# Editing a nanobody against a LytTR family DNA-binding domain-containing protein

The target was a LytTR family DNA-binding domain-containing protein from Eubacteriales.

Target sequence: MQTGFGSFFENDLCLPAHKFPINVNRTIILLDIRQIVYIETCCRSCIIHTVSRDYTENQLLGEYEKRLSSCGFYRIHKSYLINLNYISEMFPWANNSMAVKMQGFEKEILPVGREKIKQFKQIIGV

Starting nanobody, numbered sequentially along the chain: QVQLQESGGGLVQAGGSLRLSCAASGNTSSISLMGWYRQAPGKEREFVAAILSNGITLYADSVKGRFTISRDNAKNTVYLQMNSLKPEDTAVYYCASNRGDYWGQGTQVTVSS

Backbone model:
């Protein structure tokens, strides 16, 4: 499998200093976007999974998609925005679909939306 | 079950170097992300470095350029080479798998001025 994901997905259009502000309980936290593994929707909020811990922010997943698309992130599903550098496995899933597992989170199976599969495969090079 | 054992800590002068090792045993096929964290007395545990199964490395800003994480898959061992050590690097260093599914017991690093 490709080991060059990091070099392809780290481009100069990403946010300066790789910092991403989030609001957690009225506190602004500056996240290092390179440490974000994936973001998922939960109950009108989003959970941001990083290499160190989870954060929850009352924000739409689409807002993260807009801000992070140039930083190696891809919206694979209405509920999941993933950092492409952290893909552990990709495999066939039910109904001619695909799923992924993310490094550090292999207990979670993240489905790829059917409408996303073609573009996703092109991005990964499969 | 995975067991993690750190080694290589000790006392060193500022500007010196240490190499930490983290040996993994047990069901190691489930490990993809390995990392180092540290905790100084009275402070929260903080991220130091991580290495992904695809070889990508990540570092906290405070250690970039001084620390290098690496992995020997044949030995199921992750290393942290720590150069140009500062008194502020004094802490107990912990190895962790998959963001803390499993933790080692820690190894003390003390950097004297």
């Amino acid at each position: 499998m490709q080991t060059g994901f990091g070099s392809f997905f780290e481009n100069d259009l990403c946010l300066p200093a790789h910092k991403f502000p989030i609001n957690v309980n009225r506190t602004i936290i500056l996240l290092d976007i390179r440490q974000i593994v994936y973001i998922e929707t939960c109950c009108r909020s989003c959970i941001i999974h990083t290499v160190s811990r989870d954060y929850t922010e009352n924000q739409l997943l689409g807002e993260y998609e807009k801000r992070l698309s140039s930083c190696g992130f891809y919206r694979i599903h209405k509920s999941y925005l993933i950092n492409l550098n952290y893909i552990s496995e990709m495999f066939p899933w039910a109904n001619n679909s695909m799923a992924v597992k993310m490094q550090g989170f292999e207990k979670e199976i993240l489905p790829v939306g059917r409408e996303k599969i073609k573009q996703f495969k092109q991005i990964i090079g499969v | 079950q995975v067991q993690l054992q750190e080694s290589g800590g000790g006392l060193v002068q500022a500007g010196g170097s240490l190499r930490l090792s983290c040996a993994a045993s047990g069901n190691t096929s489930s490990i993809s992300l390995m990392g180092w964290y540290r905790q100084a007395p009275g402070k929260e545990r903080e991220f130091v470095a991580a290495i992904l199964s695809n070889g990508i490395t990540l570092y906290a800003d405070s250690v970039k350029g001084r620390f290098t994480i690496s992995r020997d898959n044949a030995k199921n061992t992750v290393y942290l080479q720590m150069n140009s050590l500062k008194p502020e690097d004094t802490a107990v260093y912990y190895c962790a798998s998959n963001r803390g599914d499993y933790w080692g017991q820690g190894t003390q690093v003390t950097v004297s001025s």

All structures and binding outcomes here were computed predictions, not measurements.

## L to R at position 52

The binder's L52, in CDR2, rested against the target's Y86 and Q103. With arginine there, the mutant was predicted to bind far less readily than the starting template. It found no reliable pose, perhaps because a long, charged side chain fitted poorly against the tyrosine.

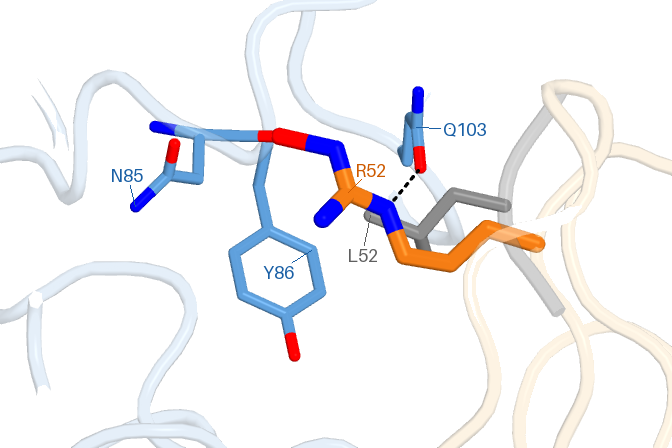
L to R at position 52 (old side chain gray, new orange), with target N85, Y86 and Q103 in blue. These views use one predicted model apiece and draw its polar contacts as dashes; the text counts only contacts that most of the models share.

## I to E at position 56, N to T at 98, D to W at 101

The binder's I56 contacted target G6 and N85, its N98 met target G104, and its D101 grazed target K107. In the prediction, this mutant underperformed the template. T98 kept its contact and W101 lay against the lysine, but E56 scarcely reached the target, and the binder's S32 lost a hydrogen bond. No single edit could be blamed.

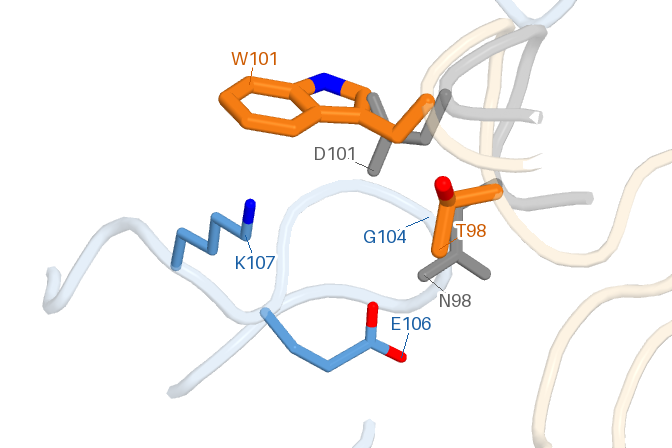
N to T at position 98 and D to W at 101, with target G104, E106 and K107.

## L to F at position 52, L to H at 58, R to E at 99

Both leucines touched target Y86, while the binder's R99, in CDR3, hydrogen-bonded to the backbone of target T50 and paired with target D54. Together, the edits seemed to hurt modelled binding badly, leaving no dependable pose. Placing glutamate near an aspartate was a plausible cause, though it was not tested alone.

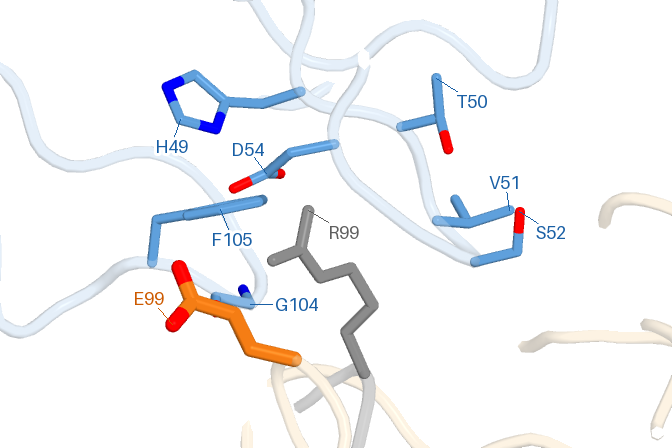
R to E at position 99, overlaid on the template's pose, with target T50, V51 and D54.

## S to Y at position 32, L to Y at 52, Y to A at 59

The binder's S32, in CDR1, hydrogen-bonded to target G104 and E106; its L52 met target Y86 and Q103, and its Y59 brushed target Q35. These edits greatly loosened the predicted grip. No convincing complex emerged, possibly because the new tyrosines crowded the interface.

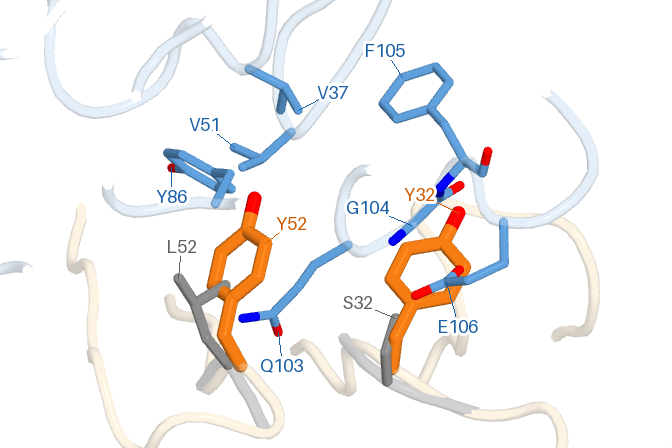
S to Y at position 32 and L to Y at 52, overlaid on the template's pose, with target Y86, Q103 and E106.

## L to T at position 52

Threonine replaced the leucine lying against target Y86 and Q103. The binder was predicted to bind about as before, and the template was kept. T52 reached both partners, suggesting that a smaller, uncharged side chain could suffice.

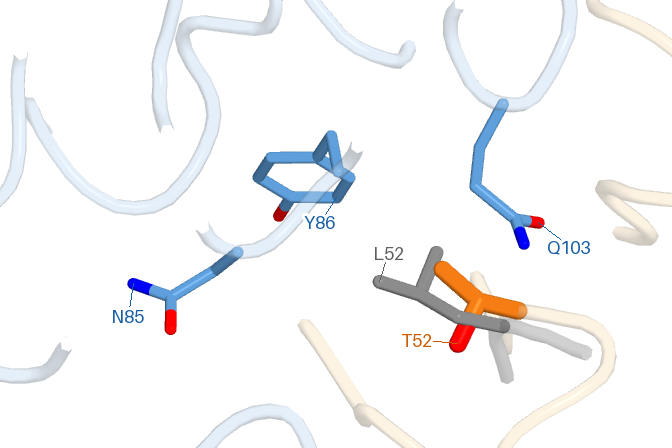
L to T at position 52, with target N85, Y86 and Q103.

## L to N at position 58

The binder's L58, in CDR2, leaned on target R34 and Y86. The asparagine mutant fell short of the template in computed binding. N58 met target Q35 and hydrogen-bonded to target Y86, which apparently did not repay the lost nonpolar packing.

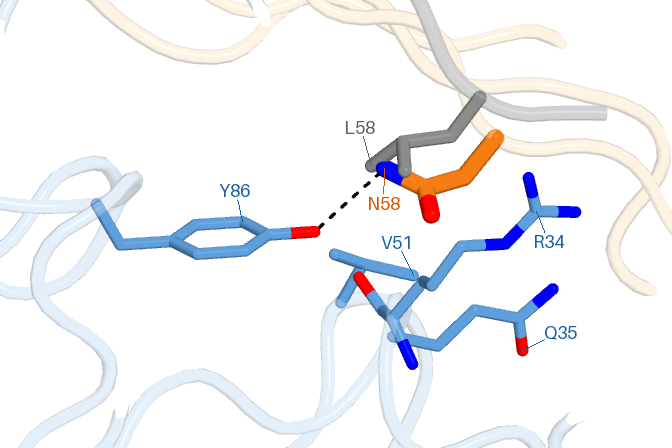
L to N at position 58, with target R34, Q35 and Y86.

## L to F at position 52, S to Y at 53, D to E at 101

The leucine touched target Y86 and Q103, the serine hydrogen-bonded to that glutamine, and the aspartate just reached target K107. The combination seemed to help predicted binding and became the template. F52 added target V37 and V51 to its contacts, Y53 kept only the backbone hydrogen bond, and E101 formed a salt bridge with the lysine. Broader hydrophobic contact and glutamate's longer reach could both have contributed.

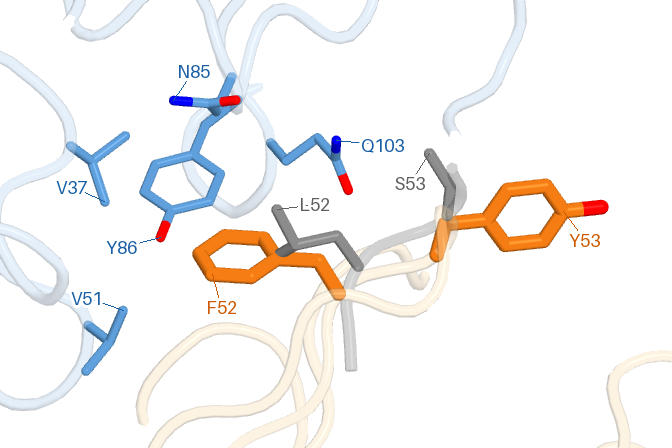
L to F at position 52 and S to Y at 53, with target V37, V51, Y86 and Q103.

## S to Y at position 32, N to L at 54, I to V at 56

The serine hydrogen-bonded to target G104 and E106, and the asparagine to the backbone of target N85; the isoleucine lay against target N85 and Y86. Grafting in these edits sharply weakened the modelled grip. No pose could be trusted, perhaps because two small hydrogen-bonding residues were replaced at once.

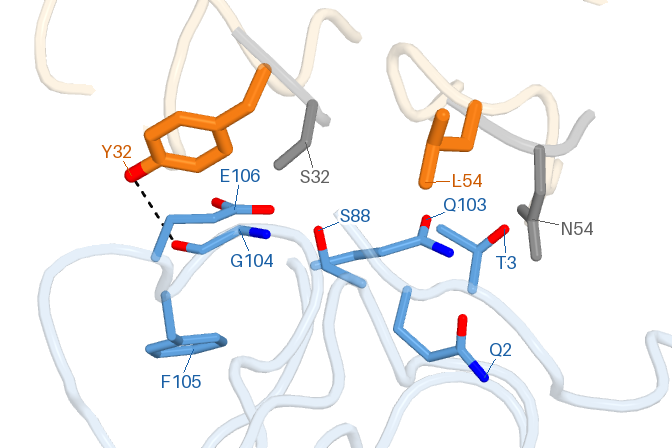
S to Y at position 32 and N to L at 54, with target S88, Q103, G104 and E106.

## S to R at position 30

The binder's S30, in CDR1, only skimmed target E106. With arginine, it was expected to bind less readily. R30 gained a salt bridge to target E89 but approached target K101, whose like charge may have outweighed the gain.

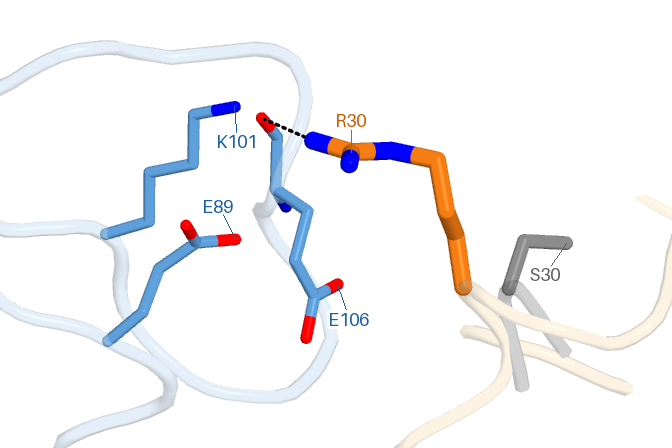
S to R at position 30, with target E89, K101 and E106.

## F to G at position 52

The binder's F52 spanned target V37, V51, Y86 and Q103. The glycine mutant underperformed the template in the prediction. Only a glancing contact with the glutamine remained, so the likely cost was an uncovered hydrophobic patch.

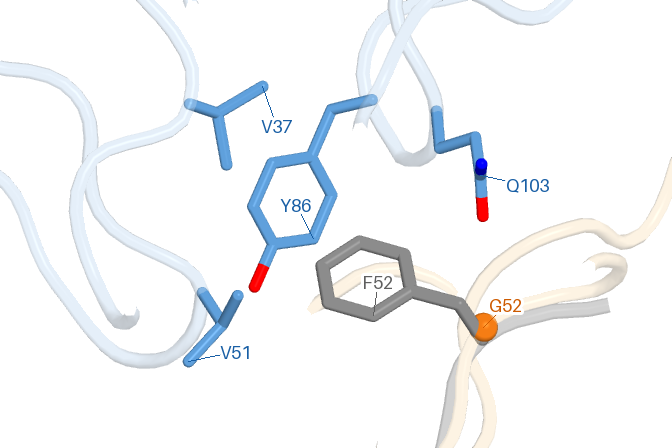
F to G at position 52, with target V37, V51, Y86 and Q103.

## S to L at position 32

The binder's S32 sat against target Q103, hydrogen-bonded to target G104 and E106. Leucine seemed to damage computed binding severely, and the nanobody had no clear placement. A leucine side chain cannot make those bonds and was probably also too bulky.

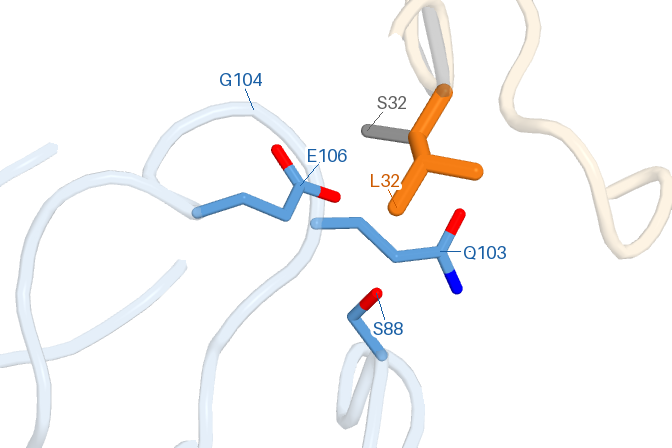
S to L at position 32, overlaid on the template's pose, with target Q103, G104 and E106.

## N to D at position 98

The binder's N98 rested on target G104. Introducing aspartate greatly loosened the predicted grip, with no reliable pose. Since the shape hardly changed, repulsion from nearby target E106 was a reasonable suspect.

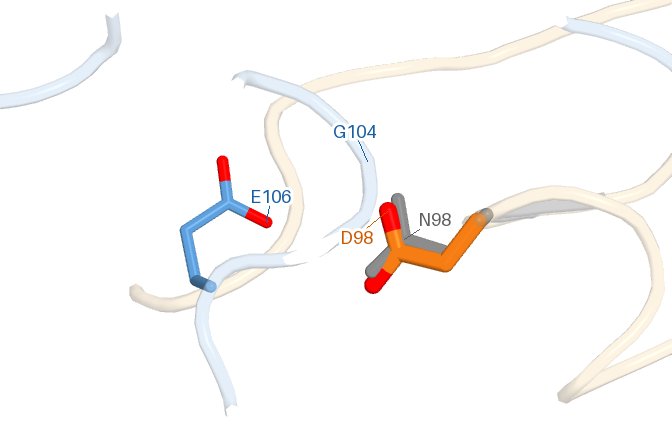
N to D at position 98, with target G104 and E106.

## T to S at position 57

The binder's T57, in CDR2, made only marginal contact with target R34. With serine, the nanobody was predicted to bind more readily, and this became the template. S57 remained marginal, while the binder's A50 gained contact with target V51. The edited residue's own contacts did not explain the improvement.

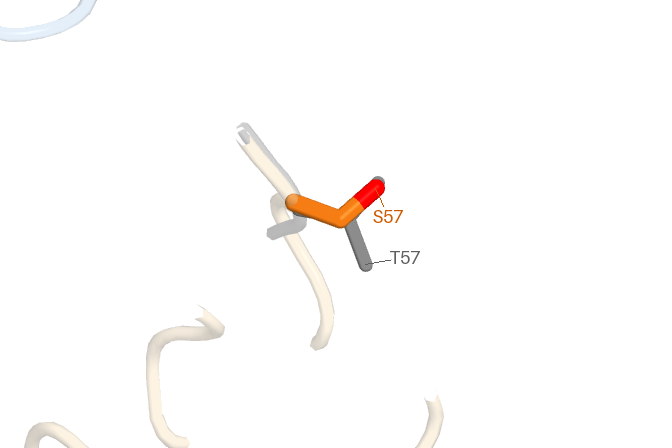
T to S at position 57, with no target residue near enough to draw.

## L to N at position 33

The binder's L33, in CDR1, lay against target V51 and G104. The asparagine mutant fell far behind the template in modelled binding and lacked a convincing pose. A polar amide probably made a poor neighbor for the valine.

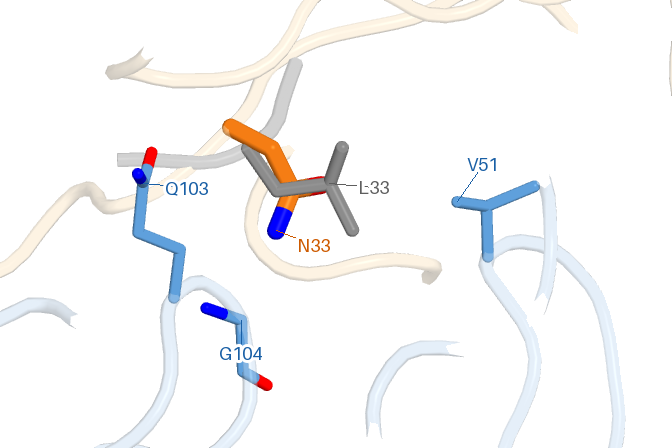
L to N at position 33, overlaid on the template's pose, with target V51, Q103 and G104.

## L to V at position 58

The binder's L58 now contacted target R34, Q35 and V51. Valine seemed to help predicted binding and was carried into the template. V58 kept the same partners, so the contacts offered no clear reason, although a compact side chain may have fitted more comfortably.

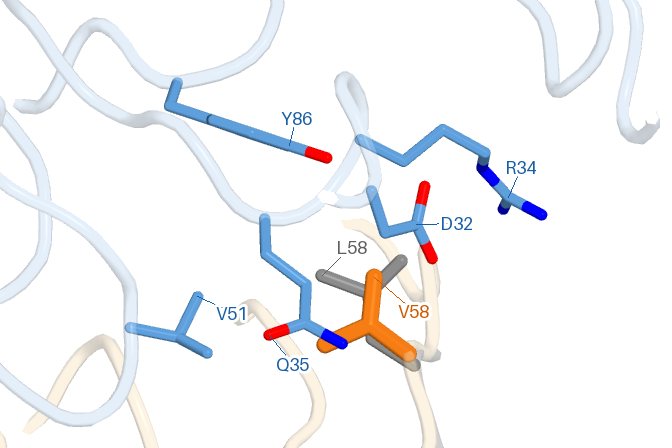
L to V at position 58, with target R34, Q35 and V51.

## V to F at position 58

Phenylalanine replaced the valine facing target R34, Q35 and V51. This loosened the computed grip considerably. F58 retained those partners, but the binder's F47 and A50 lost target V51, and its I56 lost target N85. The ring may have wedged its neighbors away.

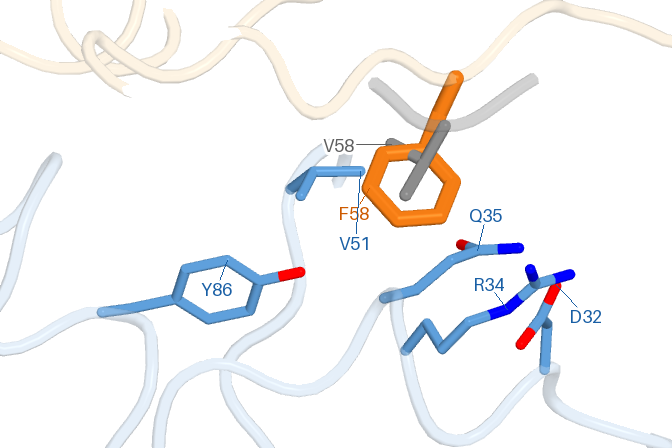
V to F at position 58, with target R34, Q35 and V51.

## R to T at position 99

The binder's R99 bonded to target T50 and D54 while lying along target V51, R53 and F105. With threonine, the nanobody was expected to bind far less readily. T99 touched only the valine and phenylalanine, and the missing salt bridge and backbone hydrogen bond probably explained much of the loss.

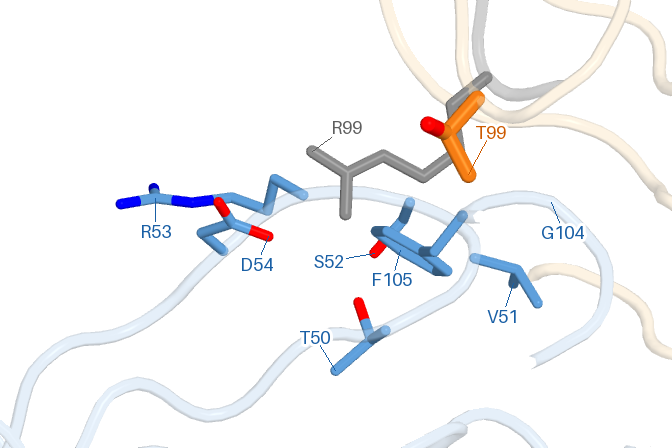
R to T at position 99, with target T50, V51, D54 and F105.

## F to Y at position 52, Y to Q at 59, R to K at 99

The binder's F52 covered the patch around target V37, its Y59 backbone hydrogen-bonded to target Q35, and its R99 held target T50 and D54. This mutant greatly underperformed the template in the prediction, giving no dependable pose. A buried hydroxyl or lysine's more limited hydrogen bonding might have been responsible, but the edits were not separated.

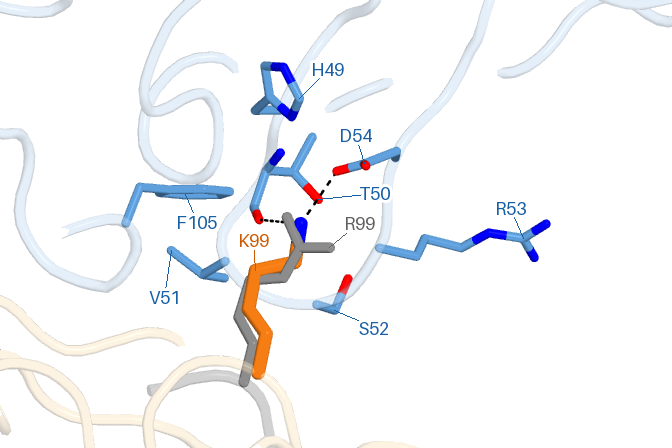
R to K at position 99, with target T50, D54 and F105.

## The final design

The best design carried L to F at position 52, S to Y at 53, T to S at 57, L to V at 58 and D to E at 101. It was predicted to bind far better than the starting nanobody, with a confidently modelled interface.

Final sequence: QVQLQESGGGLVQAGGSLRLSCAASGNTSSISLMGWYRQAPGKEREFVAAIFYNGISVYADSVKGRFTISRDNAKNTVYLQMNSLKPEDTAVYYCASNRGEYWGQGTQVTVSS

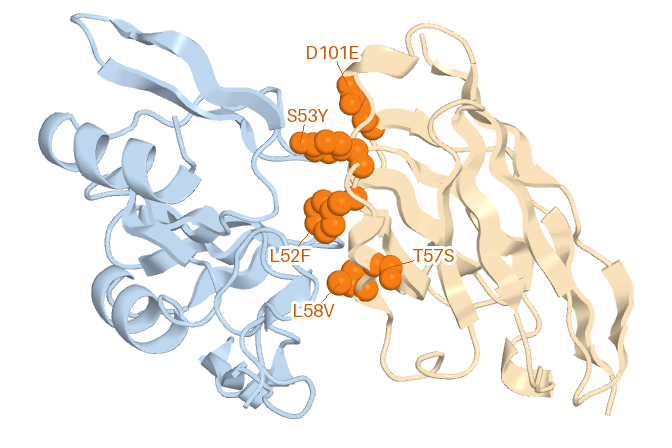
The final complex, with the target pale blue, the binder pale orange and the changed side chains as orange spheres.

## What this target wants

The predictions favored a nonpolar center over target V37, V51 and Y86. On the binder, that meant leucine at 33, a compact valine at 58, and an uncharged side chain at 52, where phenylalanine made the broadest contact.

Around that center, they favored a small serine at 32 for target G104 and E106, a neutral asparagine at 98, and arginine at 99 to engage target T50 and D54. Serine at 57 helped for unclear reasons. Tyrosine at 53 and glutamate at 101, which reached target K107, were supported only as part of a combination.

The predictions argued against arginine or glycine at binder position 52, arginine at 30, bulk at 32 or 58, asparagine at 33 or 58, negative charge at 98, and giving up the arginine at 99.